Designing a Helical Minibinder Against CheW

The target was CheW from Dethiosulfovibrio, an adaptor protein of bacterial chemotaxis.

Target sequence: MRRDVSAVLKSRAQVLASRRGTSSTETSYKLITFRLGRETYGVSSDWVGEVFPVKDIAELPGVPDFIVGVVNLRGRIISVNDLALILDVPSEVDLDRFVLVLSFDSMEMGLLVGSPVDVMTVPSDSMIPPIPSSSGAMDYISGISGDVIVLNGAKILFDKKLSVDGDL

Its binding site combined helices, strands and loops, with exposed hydrophobic side chains lying among charged groups and accessible backbone. The binder had 87 residues and met this surface with two helices.

Starting binder sequence: MSRREKLKRAYIARFMEQYERFVEQSVESIYSAEDKAIEKIEEEAGGDEEKRKKLEKEYEEVEDQQWDNFEDAARLMFEYIQKKAAQ

Modelled complex:
């Protein structure tokens, strides 16, 4: 049963968004795709600041298991999170690994992902429902587009369960 | 309006644009998935009313999760932007 999306838009966006003179409707959007285990995952490029190969990750004591550590990216300290562990996906040790940085303003977090990392354009109406699962991964999956499991970048970035310091 | 206030307003407008895109894309994706699910349920049930009701209930749980995930992220994102606008 469909919810009243109009109420959400009015109550959440109206104070600030009504000042903008533009609205946009897109017929397609871009995904940054990557490997986790045997599956291909993607996240909207709107959330991706940059991607780089794994390098010197400094481990942190006393953090949840999904926190791999931190990296220094041109003076910014960015957490690196084990996305496979977060999504309860078996890890493949032989994949070349990258850090995918999600960002919104000054909020940044890194996700440890597998190669290859690519860009793919998908139609806005291509989403099919995710397969039901009892795992916590359902919190972060938006659906499936073709062979790509699409992740909710905003949910990942803003979810306090994934924050070490709890600072948003 | 001072130059600083003009720059802040432009800065906030950028993030409101991204917020609006997130809302539009999320809603469209959920509706797309609903349309696809309706088609699949009709095909799989094949006129079996009990099977159709079971499949519909399973999808409703998935869709409720999708709306909850969207609403949670949208609320936090909007609150973040409001906090920045007030600084």
């Amino acid at each position: 049963m469909r919810r009243d999306v109009s109420a959400v838009l009015k109550s959440r966006a109206q104070v600030l968004a009504s000042r903008r003179g533009t609205s946009s409707t897109e017929t397609s959007y871009k995904l940054i795709t990557f490997r986790l285990g045997r599956e291909t995952y993607g996240v909207s490029s709107d959330w991706v600041g940059e991607v780089f190969p794994v390098k010197d990750i400094a481990e942190l004591p006393g953090v949840p298991d999904f926190i791999v550590g931190v990296v220094n990216l041109r003076g910014r300290i960015i957490s690196v999170n084990d996305l496979a562990l977060i999504l309860d996906v078996p890890s493949e040790v032989d994949l070349d690994r990258f850090v995918l940085v999600l960002s919104f303003d000054s909020m940044e977090m890194g996700l440890l992902v597998g190669s290859p990392v690519d860009v793919m354009t998908v139609p806005s109406d291509s989403m099919i429902p995710p397969i039901p699962s009892s795992s916590g991964a359902m919190d972060y999956i938006s659906g499936i587009s073709g062979d790509v499991i699409v992740l909710n970048g905003a949910k990942i970035l803003f979810d306090k369960k994934l924050s070490v310091d709890g600072d948003l | 309006m001072s130059r600083r206030e003009k720059l802040k307003r432009a800065y906030i407008a950028r993030f409101m644009e991204q917020y609006e895109r997130f809302v539009e894309q999320s809603v469209e994706s959920i509706y797309s998935a609903e349309d696809k699910a309706i088609e699949k349920i009709e095909e799989e049930a094949g006129g079996d009313e009990e099977k159709r009701k079971k499949l519909e209930k399973e999808y409703e749980e998935v869709e409720d999760q999708q709306w909850d995930n969207f609403e949670d992220a949208a609320r936090l994102m909007f609150e973040y932007i409001q906090k920045k606008a007030a600084q």

All structures and changes in binding described here were computed, not measured. Each variant was built on the best design so far, the incumbent, and compared with it.

1. The first variant carried Y31->K + E34->D + Y59->E, and predicted binding was greatly weakened. In helix 1 of the starting binder, Y31 and E34 had rested against target R2, with E34 forming a salt bridge. Y59 in helix 2 had touched target P129. The variant could not be placed reliably on the target. Losing two aromatic rings and shortening the acid might each have contributed. The starting design remained the incumbent.

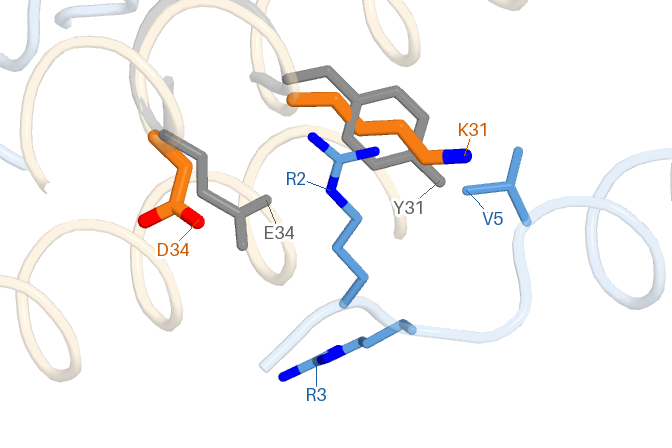
E34->D and Y31->K near target R2, R3 and V5, with the variant overlaid on the earlier pose (old side chains gray, new ones orange, target residues blue). In every panel, a dashed line is a polar contact in that particular model; the text counts only contacts that most of the models share.

2. The binder was given S29->D + L76->N, and the predicted outcome was an improvement. In helix 1, D29 kept the serine's contact with target M127. In helix 2, N76 still lay against target F158 but added a hydrogen bond to its backbone, which leucine's side chain cannot do. Elsewhere, binder Q25 bonded to the target S124 backbone and binder E79 paired with target K160. These polar links plausibly helped, though neither mutation was tested alone. Both were carried forward.

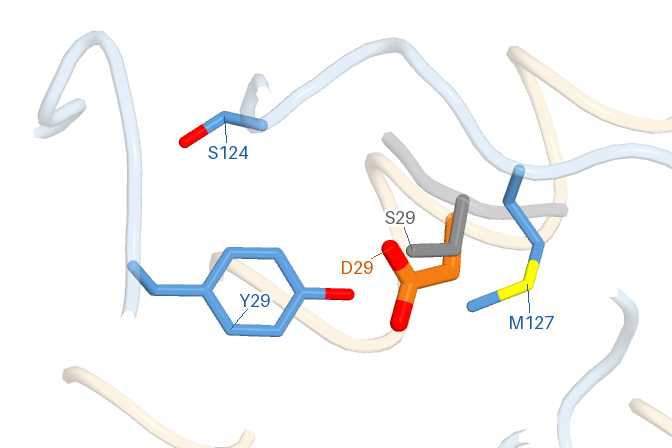
S29->D beside target Y29, S124 and M127.

3. When introduced into helix 1, F15->M + F22->Y improved predicted binding. The flexible M15 preserved the contacts with target F104 and D105. Y22 stayed against target W47 and A154 and gained a hydrogen bond to target N152. Tyrosine appeared to suit this boundary between hydrophobic and polar surface, offering both a ring and a hydroxyl, although its share of the gain was not isolated. This variant became the incumbent.

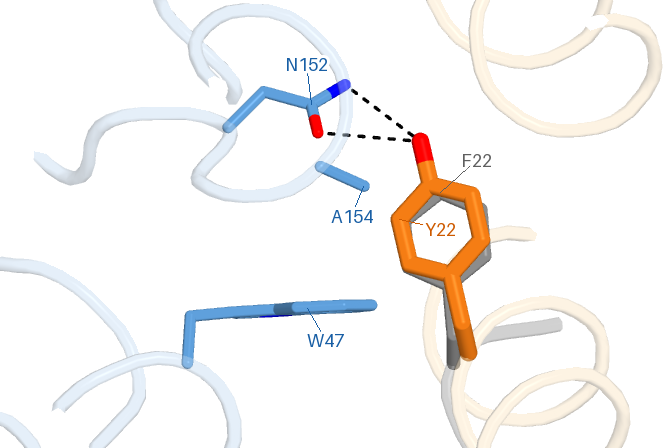
F22->Y among target W47, N152 and A154.

4. Swapping in Q18->K + K40->R left an about equally good binder in the prediction. Like the glutamine, K18 in helix 1 bonded to the target D46 backbone and lay against target W47 and F104. Farther along that helix, position 40 went from no steady contact to grazing target I131. Lysine seemingly did the same job as glutamine, and the incumbent was retained.

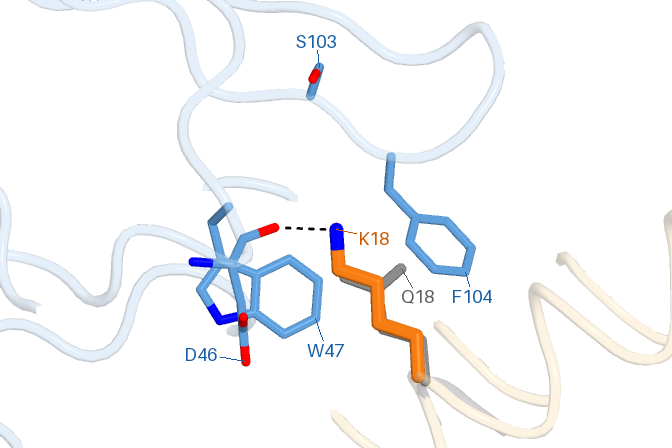
Q18->K near target D46, W47, S103 and F104.

5. For Q18->K + K83->E, predicted binding was essentially unchanged. K18 again kept the backbone bond to target D46, while position 83 in helix 2 made no steady contact with either charge. The salt bridge between binder R21 and target D46 disappeared, as did binder Q25's bond to target S124, suggesting that neither was indispensable. The incumbent stayed.

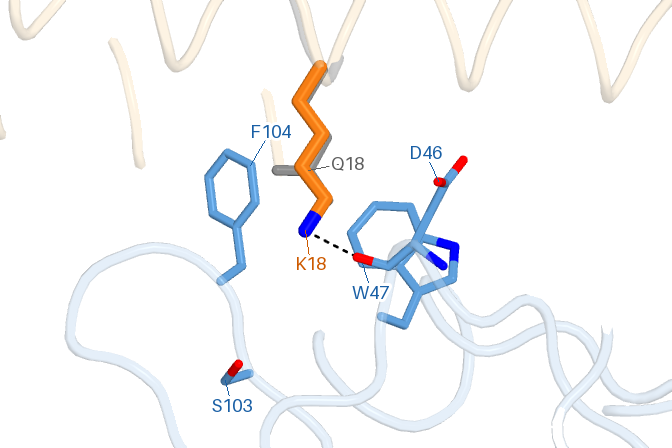
Q18->K with target D46, W47, S103 and F104.

6. The next change was M15->K + E24->V + A73->R, and the predicted outcome was a steep decline. In helix 1, M15 had met target F104 and D105, whereas E24 had only skimmed the target helix around L16. A73 in helix 2 had sat against target A154 and K155. No dependable complex emerged. Arginine may have been too large and too positive there, and lysine may have suited target F104 poorly. The variant was discarded.

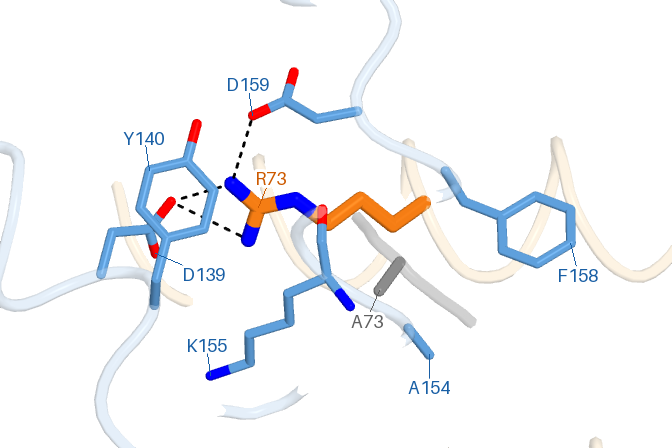
A73->R with target D139, Y140, A154, K155, F158 and D159.

7. Introducing Q65->R + F78->R into helix 2 had little effect on predicted binding. R65 kept the contact with target M138, exchanged a hydrogen bond to target D139 for a salt bridge, and bonded to the target S135 backbone. R78 lost the phenylalanine's contact with target R12. Gain and loss may have cancelled, or both may have been minor. The incumbent was kept.

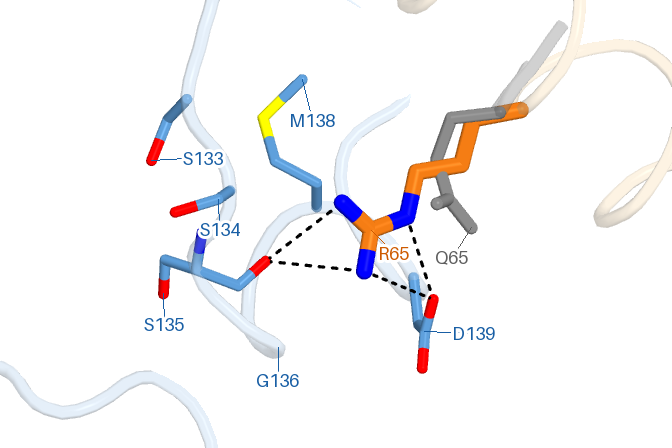
Q65->R beside the target loop residues S133, S134, S135, G136, M138 and D139.

8. Substituting R21->T + D68->A + A73->F gave a far weaker predicted binder, with no trustworthy placement. R21 in helix 1 had paired with target D46, while D68 in helix 2 had no steady partner. Since variant 5 had tolerated losing that salt bridge, crowding of target A154 and K155 by F73 was a plausible, though unisolated, cause. None of the mutations was retained.

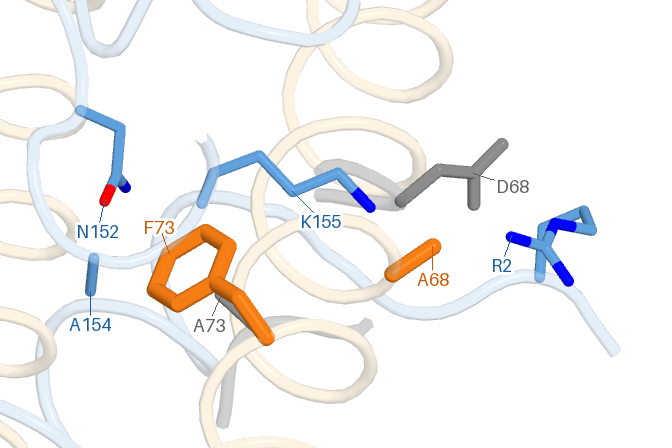
A73->F and D68->A with target R2, N152, A154 and K155.

9. With Y31->K + S32->E + Y80->D, predicted binding was greatly weakened. In helix 1, Y31 had by now only brushed target K10, but S32 had bonded to the backbone of target D125 and M127. Y80 in helix 2 had covered target F104, M107 and F158 and bonded to target D105 and S106. The new complex was too uncertain to interpret, but the mutations removed a broad ring and could have set acids beside target D105 and D125. The incumbent stood.

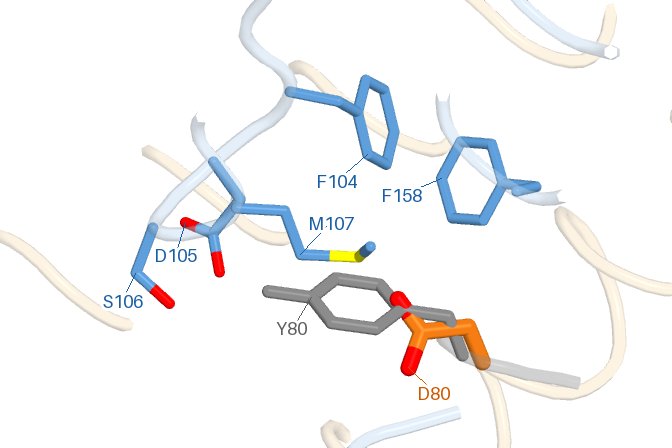
Y80->D overlaid on the earlier pose, near target F104, D105, S106, M107 and F158.

10. The binder received E20->L + S32->W + N69->Y, and the predicted outcome was a large decline. In helix 1, position 20 switched its contact from target L16 to R12, and W32 lost the serine's backbone bonds, only grazing target M127. In helix 2, Y69 touched target D139 and K155 but lost the asparagine's bonds to the target M138 and D139 backbone. Large rings apparently could not replace small polar groups fitted to these loops. The variant was set aside.

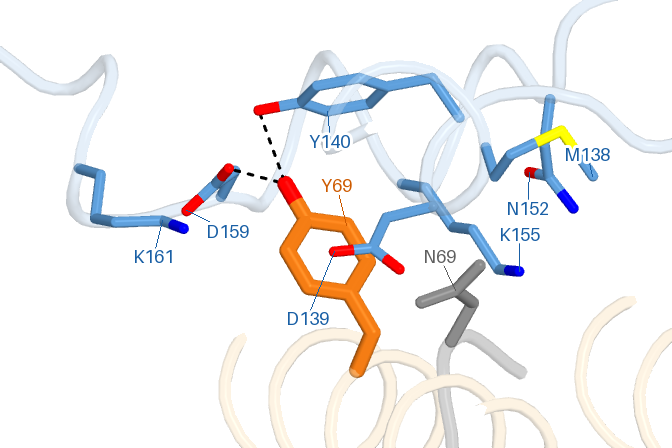
N69->Y among target M138, D139, Y140, N152, K155, D159 and K161.

11. When introduced together, D29->G + D72->W had little effect on predicted binding. G29 in helix 1 retained only glancing contact with target S124 and M127. In helix 2, D72 had paired with target K155 but also lain near the like-charged target D159. W72 shed both attraction and repulsion and rested against those residues and target F158. Binder N76 lost its backbone bond, so the new packing perhaps offset polar losses. The incumbent was unchanged.

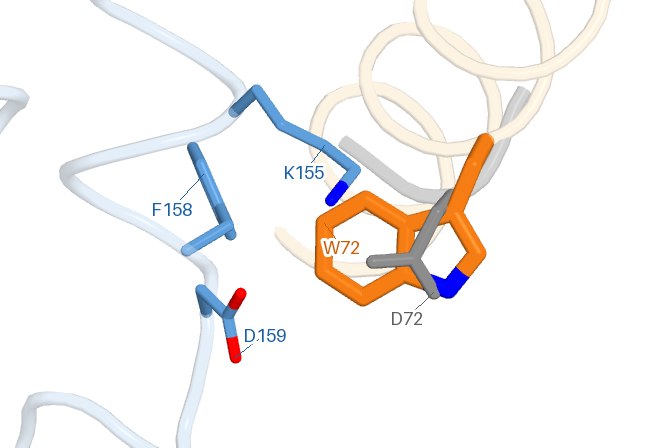
D72->W beside target K155, F158 and D159.

12. Swapping E63->K + M77->N into helix 2 left a much weaker predicted binder that could not be positioned with confidence. E63 had only brushed target R3, whereas M77 had nestled among target W47, F104 and F158. A short polar amide would fill that aromatic patch poorly, making N77 the likelier cause, although the charge reversal near target R3 could also have mattered. Both mutations were dropped.

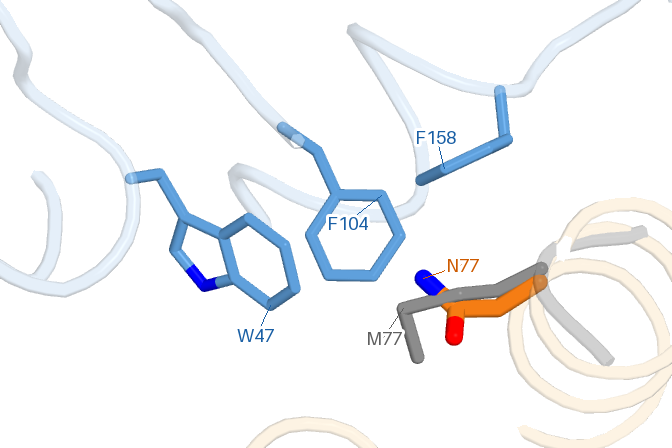
M77->N overlaid on the earlier pose, among target W47, F104 and F158.

13. For R21->H + Q25->V + E63->Q, predicted binding was sharply weakened, and no reliable complex was obtained. In helix 1, R21 had paired with target D46, and Q25 had touched target Y29 and bonded to the target S124 backbone. E63 in helix 2 was peripheral. Variant 5 had lost the same two polar links without penalty, so the contacts did not fully explain this result. The incumbent stayed.

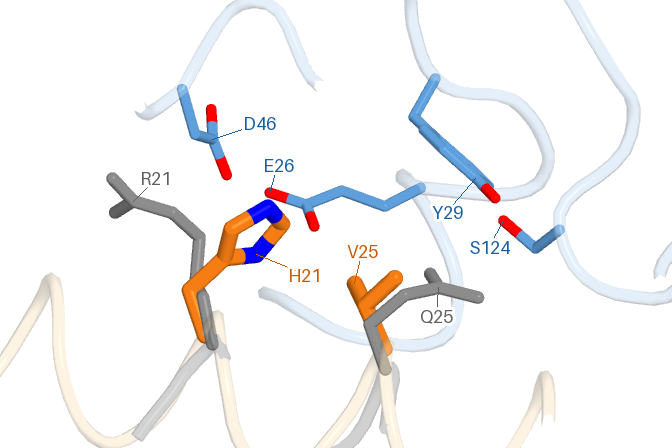
Q25->V and R21->H overlaid on the earlier pose, with target E26, Y29, D46 and S124.

14. The binder was changed by E24->F + A73->V, and the predicted outcome was a decline. F24 in helix 1 made firmer contact with target A17 than the glutamate had. V73 in helix 2 still met target A154 and K155, but binder Y22 lost its hydrogen bond to target N152. Even valine may have been bulky enough to shift the fit, consistent with variants 6 and 8, though F24 could not be excluded. The variant was not kept.

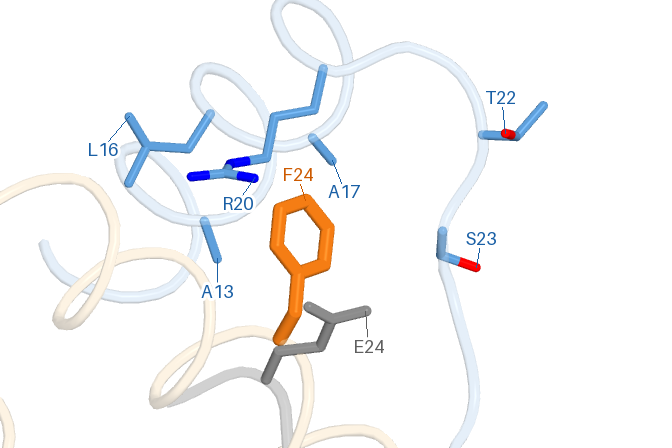
E24->F near target A13, L16, A17, R20, T22 and S23.

15. When introduced into helix 1, Y11->Q + E28->I + K40->R improved predicted binding. Q11 kept the hydrogen bond to target D105 without the ring's packing. I28 settled against target D125, which the glutamate had only grazed, and R40 brushed target I128 and P129. Removing an acid beside target D125 may have helped. K40->R had brought no evident gain in variant 4, but the credit could not be assigned. All three mutations entered the incumbent.

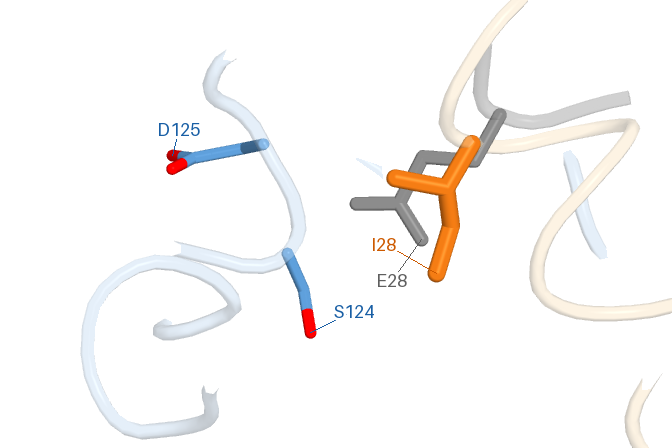
E28->I beside target S124 and D125.

16. Swapping in A37->Q + E71->L left a binder of about equal predicted strength. Position 37 in helix 1 skimmed target P129 before and after, and position 71 in helix 2 had no steady partner as either residue. Both apparently lay too far toward the margin to matter, and the incumbent was retained.

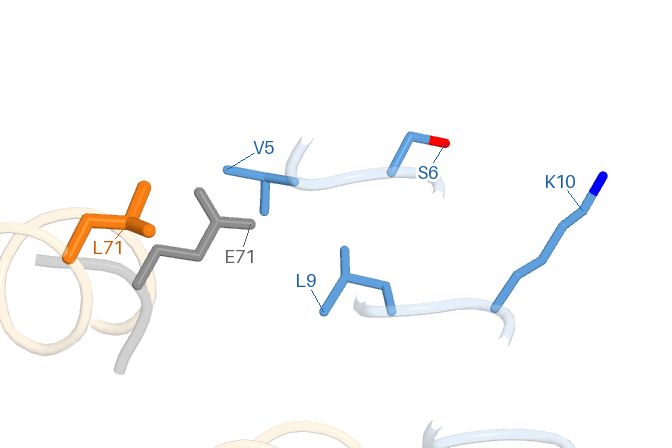
E71->L near target V5, S6, L9 and K10.

17. With Q66->L + Y80->W in helix 2, predicted binding was essentially unchanged. L66 lay against target I141 and S142 but lost the bond to the I141 backbone, which binder N69 took up instead. W80 still covered target F104, M107 and F158, without the hydrogen bonds to target D105 and S106. Together with variant 9, this suggested that the ring at position 80 mattered more than the hydroxyl. The incumbent was kept.

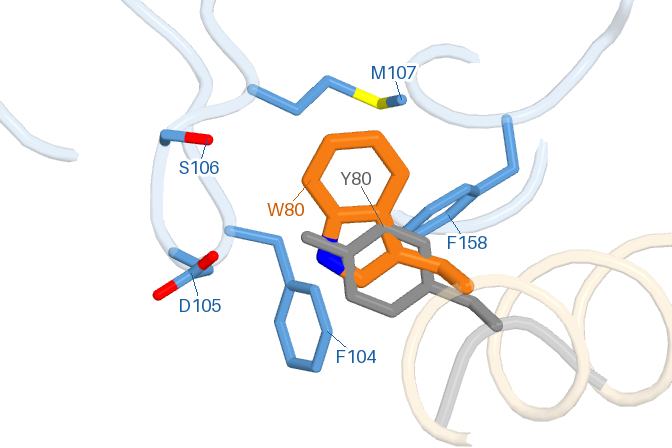
Y80->W among target F104, D105, S106, M107 and F158.

The best design overall was variant 15, which carried Y11->Q + F15->M + F22->Y + E28->I + S29->D + K40->R + L76->N. Its interface was modelled with confidence, and its predicted binding was far better than that of the starting design.

Final binder sequence: MSRREKLKRAQIARMMEQYERYVEQSVIDIYSAEDKAIERIEEEAGGDEEKRKKLEKEYEEVEDQQWDNFEDAARNMFEYIQKKAAQ

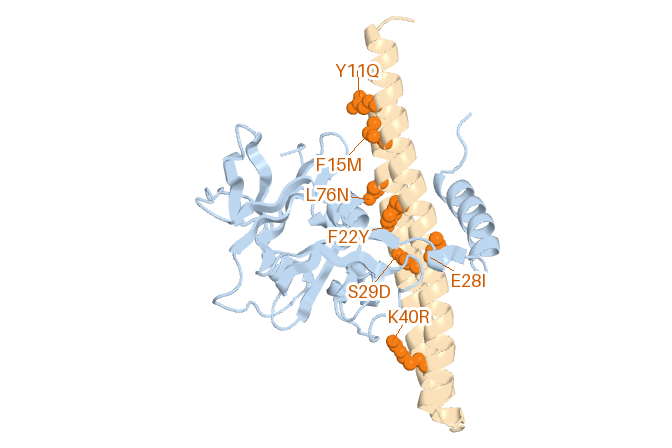
The whole final complex, with the target pale blue, the binder pale orange and the side chains that differ from the start shown as orange spheres.

The predictions favored hydrophobic coverage of the target patch formed by W47, F104, M107 and F158, supplied by binder M15, M77 and an aromatic ring at position 80. At the edges of that patch they favored residues that both packed and hydrogen-bonded, with binder Y22 reaching target N152 and binder N76 reaching the target F158 backbone. Along the target loops, the favored designs kept small polar residues, binder S32 and N69, bonded to exposed backbone, and the best placed an uncharged I28 beside target D125. Binder position 73 appeared to need the small size of alanine against target A154 and K155.

The changes to avoid, inferred from combined mutations, were extra bulk at binder positions 32, 69 and 73, a charge at 15 or 80, and a short polar residue at 77. Variants altering binder R21, E24, Y31 or E63 also fared poorly in the predictions, for less clear reasons. Binder positions 18, 37, 65, 66, 71, 72, 78 and 83 accepted the replacements tried with little predicted change.